User: How can an antibody grip a surface where charged side chains sit among exposed nonpolar ones, when burying a charge without a partner is costly? The target is a MIP18 family-like domain-containing protein from the Patescibacteria group.

Target: MMTKQQVWDKLRKVIDPELKINIVDLGLVYKVTVGKKIHILMTLTSPGCPLAGMFEALVKHALKQLPRIDVDRDVQIELTFDPPWTSDMMSEAAKAELGF

Starting Fv: VH: EVQLQQSGPELVQPGASVKISCKTSGYDFTYDSMHWVKQSHGKSLEWIGGIITIYDRISYKQSFKDKATLTVDKSSSTAYMELNSLTSEDSAVYYCATDLSDYWGQGTLVTVSA VL: DILLTQSPAILSVSPGERVSFSCRASQSVSNFLHWFQQRINGSPRLLIEYASESASGIPSRFSGSGSGTDFTLTINSVESEDIADYYCQQDLFTPYTFGSGTKLEIK

The two are predicted to dock like this:
Amino acid sequence: MMTKQQVWDKLRKVIDPELKINIVDLGLVYKVTVGKKIHILMTLTSPGCPLAGMFEALVKHALKQLPRIDVDRDVQIELTFDPPWTSDMMSEAAKAELGF
Amino acid sequence: EVQLQQSGPELVQPGASVKISCKTSGYDFTYDSMHWVKQSHGKSLEWIGGIITIYDRISYKQSFKDKATLTVDKSSSTAYMELNSLTSEDSAVYYCATDLSDYWGQGTLVTVSA
Amino acid sequence: DILLTQSPAILSVSPGERVSFSCRASQSVSNFLHWFQQRINGSPRLLIEYASESASGIPSRFSGSGSGTDFTLTINSVESEDIADYYCQQDLFTPYTFGSGTKLEIK
């Protein structure tokens, strides 16, 4: 049985290729549920981002490192833009890194 | 064993404030969210708001934005909800719940006397 | 706000019967629809999450189906301990909302 902590730790390894900051510190992960499946609700910094499919692949790739998981069957990733992301959602470390 | 233990019932006068506690044990509080729900007698459940603990991000239903204040004390693994300017419309049972899902407190009855 | 409409308001069935609870959302909530049981004087208890996934420790007689706007909770053989109110809840859009509930009575 994997824990929310194990999932969050793997999500911290997913790097936004443009900003070079992990998606957790960017505040892009809105909810993680660990039950029969792993459910991840997340957003992007821009609703028009053409890289949405790339983030799903990066997240699934990071989660493959968890034991006894089939990421294509056991993981649901949902994108939302409610609420819209703002830079205030970033961690203090991420804000400092990006000059905020 | 995961437990959410809420503070006891409150009988208060109109205009007063009350602060309800929700002490958690048996899980890592920092990787969860804490939500508060109102249930008036004989009625359905109404979401008040929640805190995503890893981000310290608070959200409220608009109708509760000036009524409720949500806080957490990570060192004691306790969540709080303060209700201000109480009226008879605020008489209800209030629940805390992790992720609005698996674990719920036992409920706190708040009664606002006429 | 997403309105969740539950029907009927009251179900009255005999032990052993199959019963279904309906929940309709005013707009799509994908599969972010969850079912709760609340017995008299009790706290809500999660039965089904994400439309069809049983929560831990829930008897197999409970199942859920649907997506988008139309959802169903089913008890395939009702037992006396199932006397309760049943609520659907969505958490895709804020404010999160609950349905008005369906009361299950056993004849």

Expert: It has to repay the lost water with polar partners and close-fitting nonpolar surfaces. All structures and binding effects here are computed predictions, not experimental findings. Numbering is sequential along each chain; H: and L: mark the heavy and light chains, and target residues have no prefix.

User: H:D32A/H:I54N/L:F32S/L:S54T would impair recognition. True?

Expert: True, predicted recognition falls sharply. No reliable complex emerges, but the mutations remove H:D32's salt bridge to K4 and the nonpolar groups that H:I54 sets against W8 and L:F32 against L41 and E78. The starting design remains the baseline.

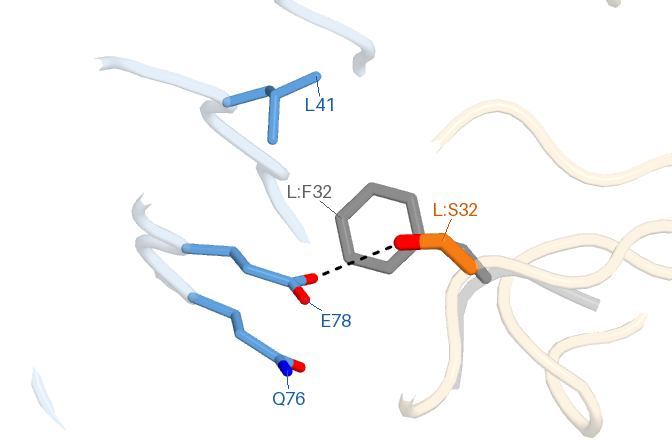
L:F32S near L41, Q76 and E78, with the old side chain gray, the new orange and the target blue. Each close-up shows one of several predicted models, with close polar atoms joined by dashes; the description keeps to bonds found in a majority of the models.

User: Is my colleague right that H:Y31M/L:N31S/L:Y50N/L:D91E binds more poorly?

Expert: Yes, far more poorly in the prediction. The original residues meet Q5 and W8, hydrogen-bond to Q76 and T33, and pair with K31. The new arrangement is too uncertain to show which change matters.

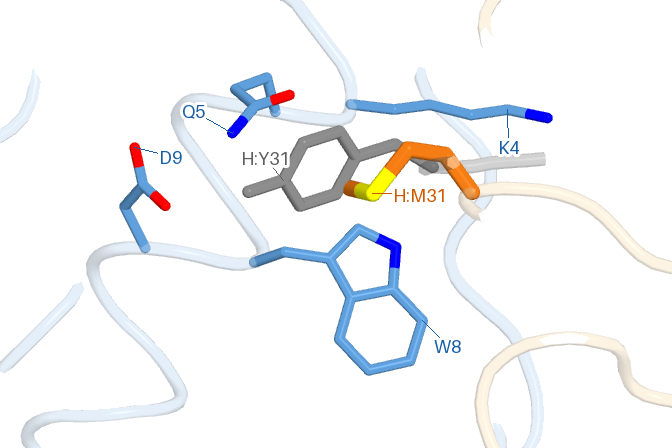
H:Y31M near K4, Q5 and W8.

User: Is H:Y31W/H:Y55D/L:Y50F beneficial, detrimental or neutral?

Expert: Strongly detrimental, as modelled. H:W31 additionally reaches R12, but L:F50 cannot hydrogen-bond to T33. H:Y55, in CDR-H2, lies against W8, V24, G27 and V29 and bonds to the V24 and V29 backbone; the short aspartate keeps none of this.

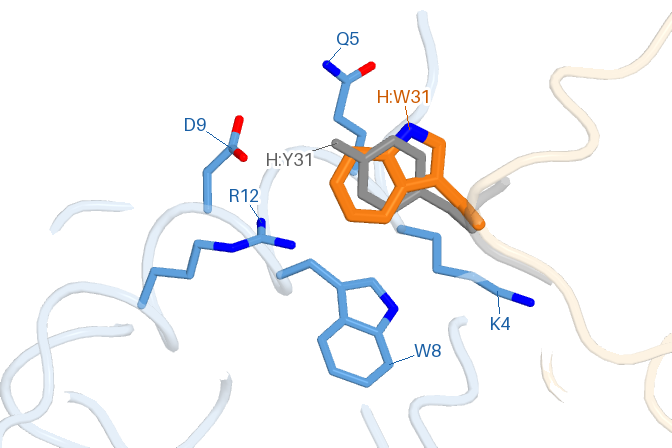
H:Y31W near Q5, W8 and R12.

User: Is H:Y31R/H:Y55E/L:F93V favourable or unfavourable?

Expert: Very unfavourable by prediction, with no dependable structure. Charges replace the rings beside W8, probably a poor match for its nonpolar face, and the residue against D82 shrinks.

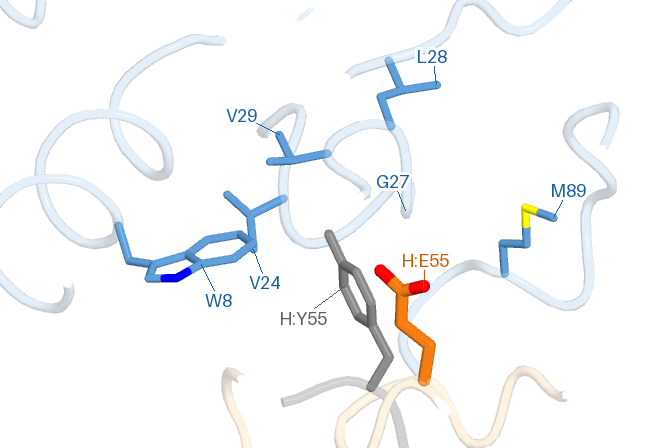
H:Y55E near W8, V24 and V29.

User: Does H:I52R/L:N31P/L:F32L/L:Y50H outperform the baseline?

Expert: No, it is predicted to underperform badly, and its placement is unresolved. Proline cannot copy L:N31's hydrogen bond to Q76, the side chains over L41 and H39 shrink, and a charge arrives near Y30.

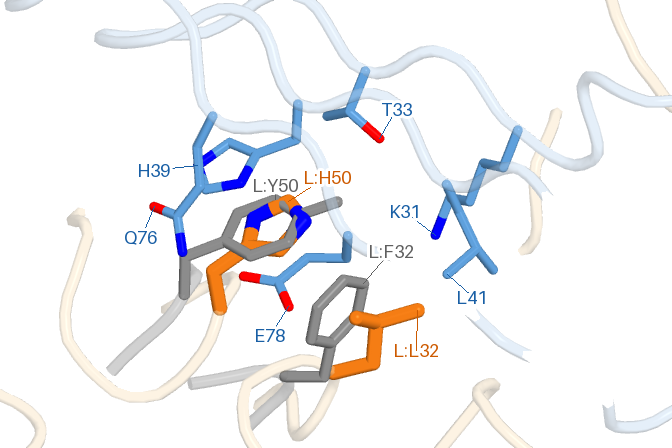
L:Y50H/L:F32L near T33, H39, L41 and E78.

User: Does H:Y55F/H:R57Y/L:N31R/L:E53Q lose affinity?

Expert: Yes, much predicted affinity is lost. Without a trustworthy structure the cause is open, but the mutations delete H:Y55's hydroxyl and alter the partners of M89, Q76 and H39.

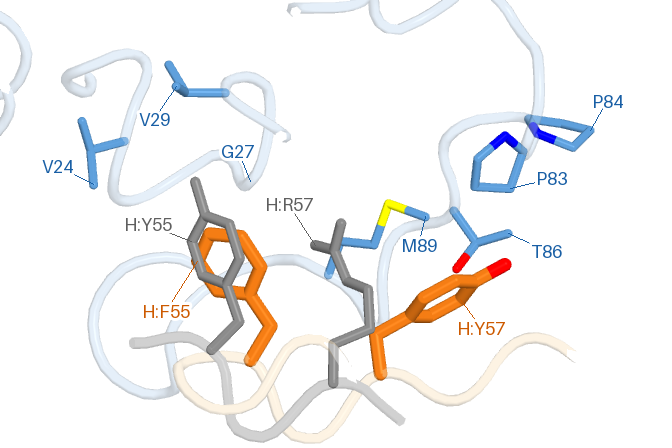
H:Y55F/H:R57Y near V24, V29 and M89.

User: L:T94I would impair recognition. True?

Expert: Not true; predicted recognition improves. Threonine in CDR-L3 only grazes D82, whereas isoleucine rests on P83 and its backbone hydrogen-bonds to D82. The nonpolar side chain may seat the loop against the proline. This candidate becomes the baseline.

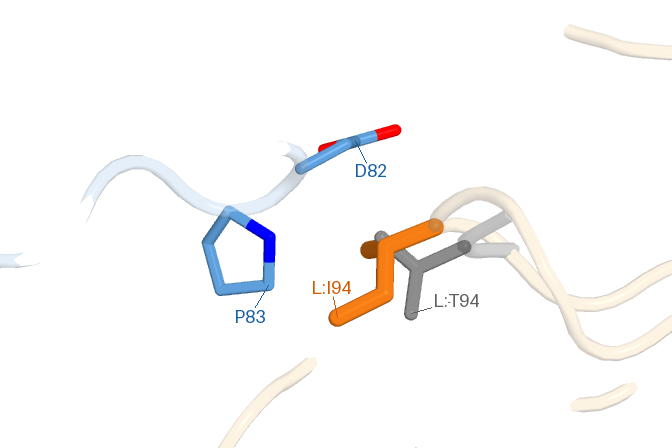
L:T94I near D82 and P83.

User: My colleague thinks H:Y31T/L:F32I/L:F93Y binds more poorly. Does it?

Expert: No, it is predicted to bind more strongly, and all three mutations carry forward. Their own contacts do not explain it: H:T31 loses Q5, L:I32 loses L41, and L:Y93 eases away from D82. The gain may lie in CDR-H2, where H:I52 and H:R57 now reach P83 and H:Y55 reaches M89.

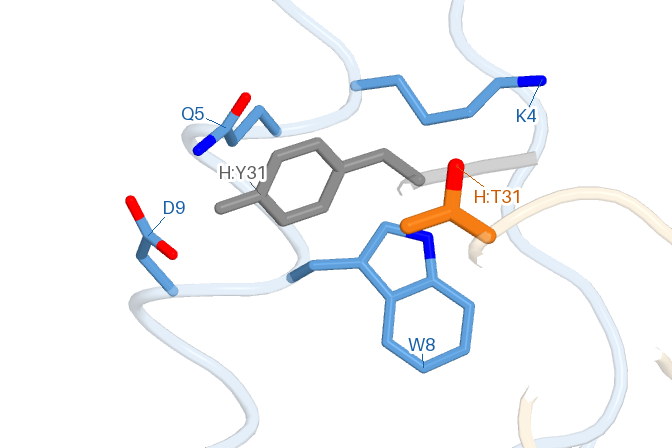
H:Y31T near Q5 and W8.

User: Which label fits H:Y55F/L:L92M/L:I94L: beneficial, detrimental or neutral?

Expert: Detrimental, by a wide predicted margin. Lacking the hydroxyl, H:F55 loses the backbone bonds to V24 and V29 and touches only G27. CDR-L3 also gives up its backbone bonds to T80 and D82, so the cost may be shared.

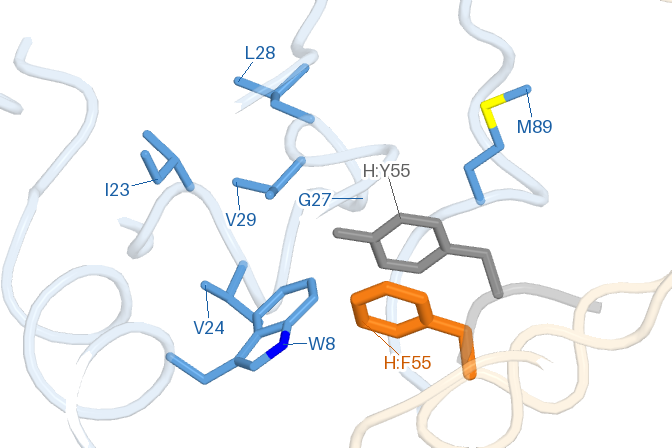
H:Y55F near V24, G27 and V29.

User: Is H:D99E/L:E53M/L:Y93D/L:I94T favourable for binding?

Expert: It is modelled as highly unfavourable. H:E99 loses the salt bridge to K4, L:M53 cannot hydrogen-bond to H39, and L:D93 puts a negative charge beside D82. Hydrogen bonds from L:D93 to T80 and L:T94 to D82 apparently cannot compensate.

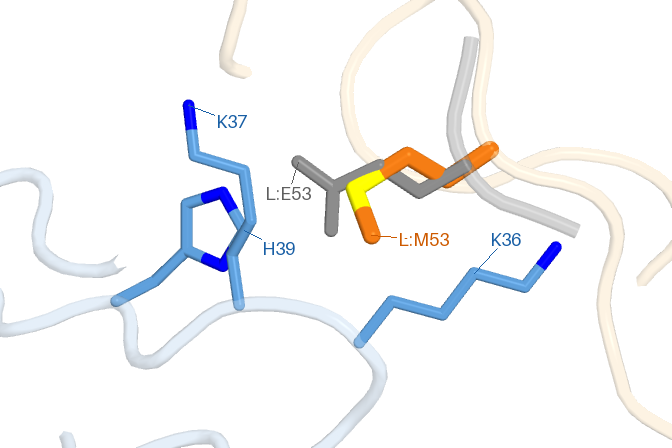
L:E53M near K36, K37 and H39.

User: Does H:T31I/H:D32E/L:I32V/L:Y50T outperform the baseline?

Expert: No, it underperforms in the model. H:I31 adds contact with K4, H:E32 keeps that lysine's salt bridge, and L:V32 still meets E78. However, the short L:T50 loses T33, and the bonds from L:E53 to H39 and H:Y55 to V24 disappear.

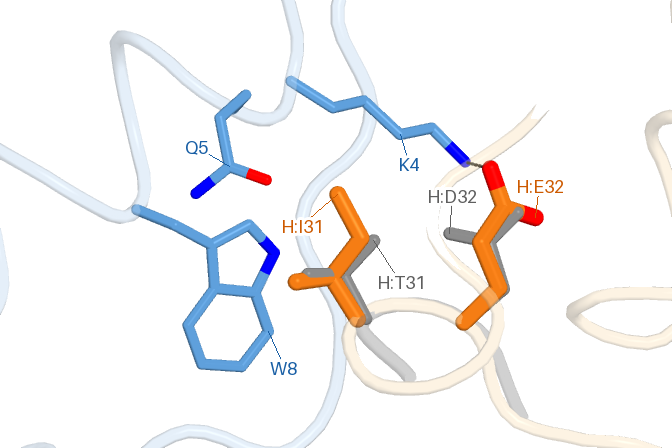
H:T31I/H:D32E near K4, Q5 and W8.

User: Does H:D28E/H:Y55F/H:R57S/L:Y50M lose affinity?

Expert: Yes, the expected loss is large, and no credible complex forms. The hydroxyls that bond to V24, V29 and T33 are gone, as is the arginine that spans P83 and M89 and bonds to the P84 backbone.

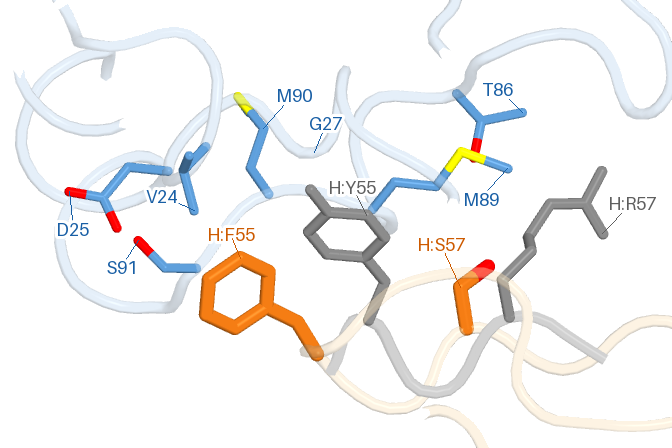
H:Y55F/H:R57S near V24, G27 and M89.

User: H:R57I/L:S30G/L:S54L/L:Y93F would impair recognition. True?

Expert: True, and severely so in the prediction. H:I57 keeps M89 but loses P83 and the P84 bond, while H:I52 also leaves P83. The light-chain positions make only glancing contacts, so a loosened CDR-H2 is a plausible cause.

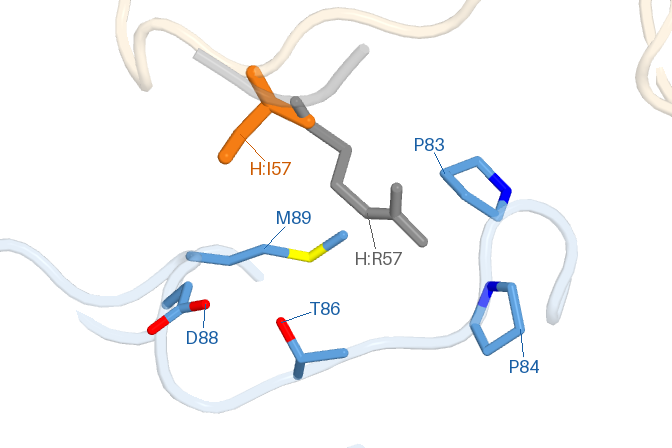
H:R57I near P83, P84 and M89.

User: Is my colleague right that H:T31Y/H:L100V/L:I32Y/L:Y96E binds more poorly?

Expert: No, computed binding is stronger, making this the baseline. The restored H:Y31 covers K4, Q5 and W8, L:Y32 regains L41, and H:V100 meets T33, which leucine did not hold. L:E96 trades a faint touch on D82 for a salt bridge to K31. H:Y55 returns to W8 and V24, though CDR-H2 leaves P83. No single mutation can take the credit.

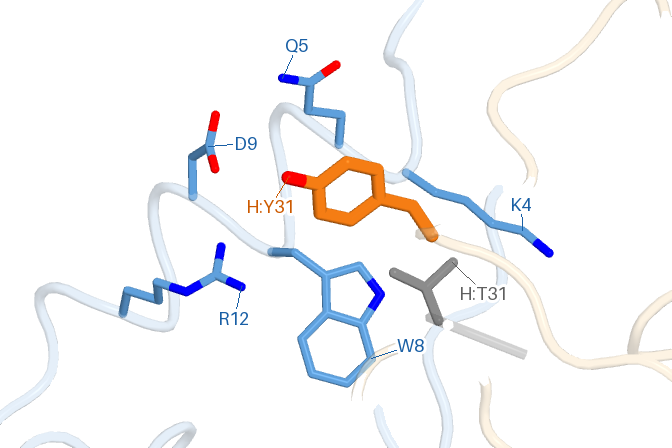
H:T31Y near K4, Q5 and W8.

User: How would you label H:Y31D?

Expert: Strongly detrimental, the model says. Aspartate in CDR-H1 still touches Q5 and W8 but loses K4, and H:I52 slips off Y30. Since threonine is tolerated here in an earlier baseline, the trouble may be a charge against W8 more than the missing ring.

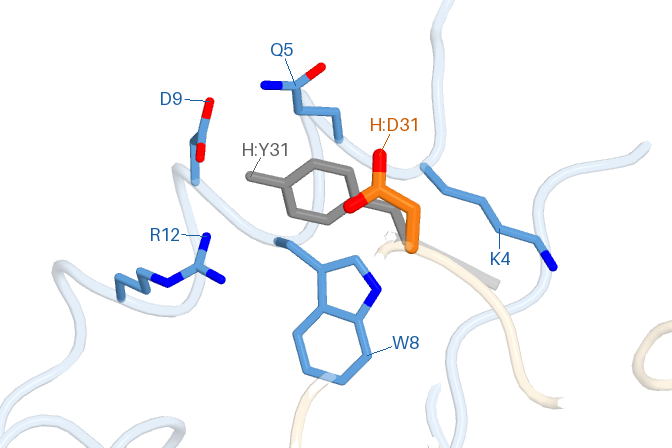
H:Y31D near K4, W8 and D9.

User: Is H:T53I/H:I58T/H:D102E/L:I94T favourable or unfavourable?

Expert: Neither; it is predicted to be about neutral, so the baseline stands. The heavy-chain positions have no lasting target contact before or after. L:T94 loses the D82 bond while H:R57 gains one to the M89 backbone, so isoleucine's advantage may depend on context.

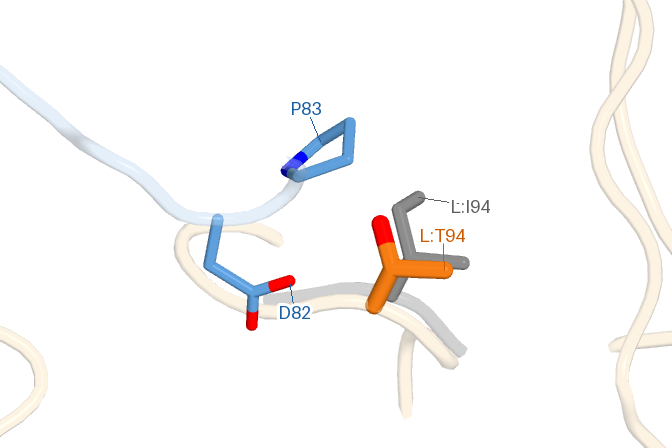
L:I94T near D82 and P83.

User: Does H:D28S/H:Y31I/L:Y32R outperform the baseline?

Expert: No, it falls far short in the prediction. H:S28 gives up only a slight touch on Q5, and H:I31 keeps the tyrosine's partners. L:R32, though, loses E78 and brings a positive charge near K31, a likely repulsion. CDR-H2 also sheds contacts with W8, G27 and Y30.

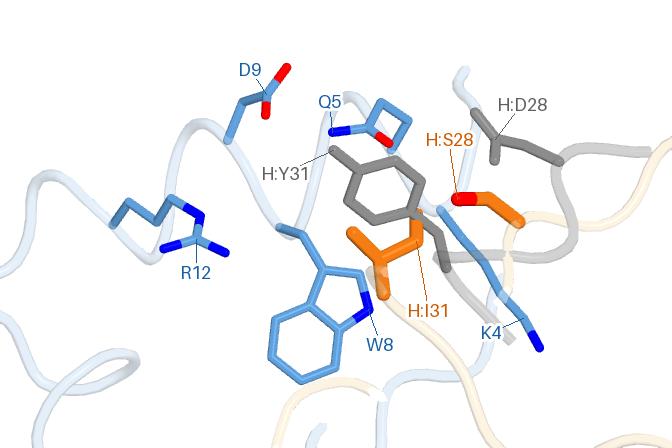
H:Y31I/H:D28S near K4, Q5 and W8.

User: Does H:Y55F/L:Y32I/L:I94T lose affinity?

Expert: Yes, predicted affinity drops steeply. H:F55 retains only G27, L:I32 loses L41, and L:T94 loses the D82 bond. Those light-chain residues each appear in candidates that fare well or hold level, which points to the missing H:Y55 hydroxyl.

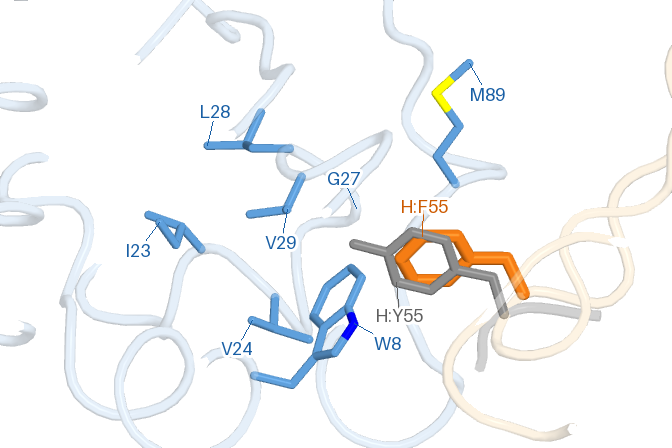
H:Y55F near W8, V24, G27 and V29.

User: Which design is best overall, and what does this target want?

Expert: The best carries H:L100V/L:F32Y/L:F93Y/L:T94I/L:Y96E relative to the start, and is predicted to bind far better, with a confidently modelled interface.

Final Fv: VH: EVQLQQSGPELVQPGASVKISCKTSGYDFTYDSMHWVKQSHGKSLEWIGGIITIYDRISYKQSFKDKATLTVDKSSSTAYMELNSLTSEDSAVYYCATDVSDYWGQGTLVTVSA VL: DILLTQSPAILSVSPGERVSFSCRASQSVSNYLHWFQQRINGSPRLLIEYASESASGIPSRFSGSGSGTDFTLTINSVESEDIADYYCQQDLYIPETFGSGTKLEIK

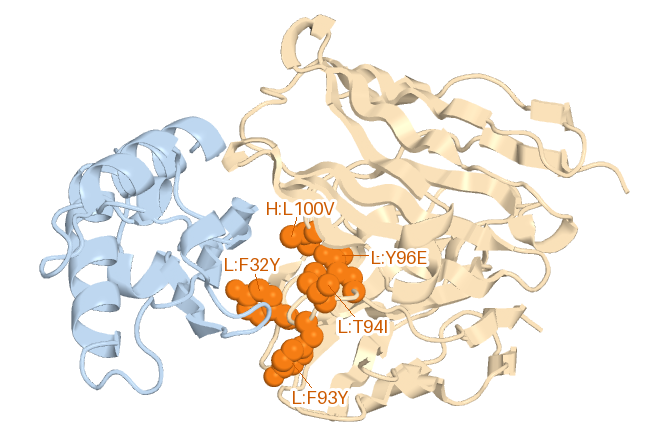
The whole final complex, with the target pale blue, the binder pale orange and changed side chains as orange spheres.

The predictions favour tyrosine at H:55, its ring against W8 and V24 and its hydroxyl positioned to bond to the target backbone. Every candidate replacing it fares badly, though always alongside other mutations. Around W8 they favour uncharged H:Y31 and H:I54, with the long H:R57 reaching G27 and M89.

The lysines are met by acids: H:D32 for K4, and H:D99, L:D91 and L:E96 for K31. Along the strands, the favoured design places L:Y32 over L41 and E78, L:Y50 and H:V100 at T33, and hydrogen-bonding L:E53 and L:N31 at H39 and Q76. L:I94 helps beside D82 and P83, at least in the starting context.

The predictions argue against an acid at H:31 and, less directly, against like charges beside K31 or D82 and removing the hydroxyls of H:Y55 and L:Y50.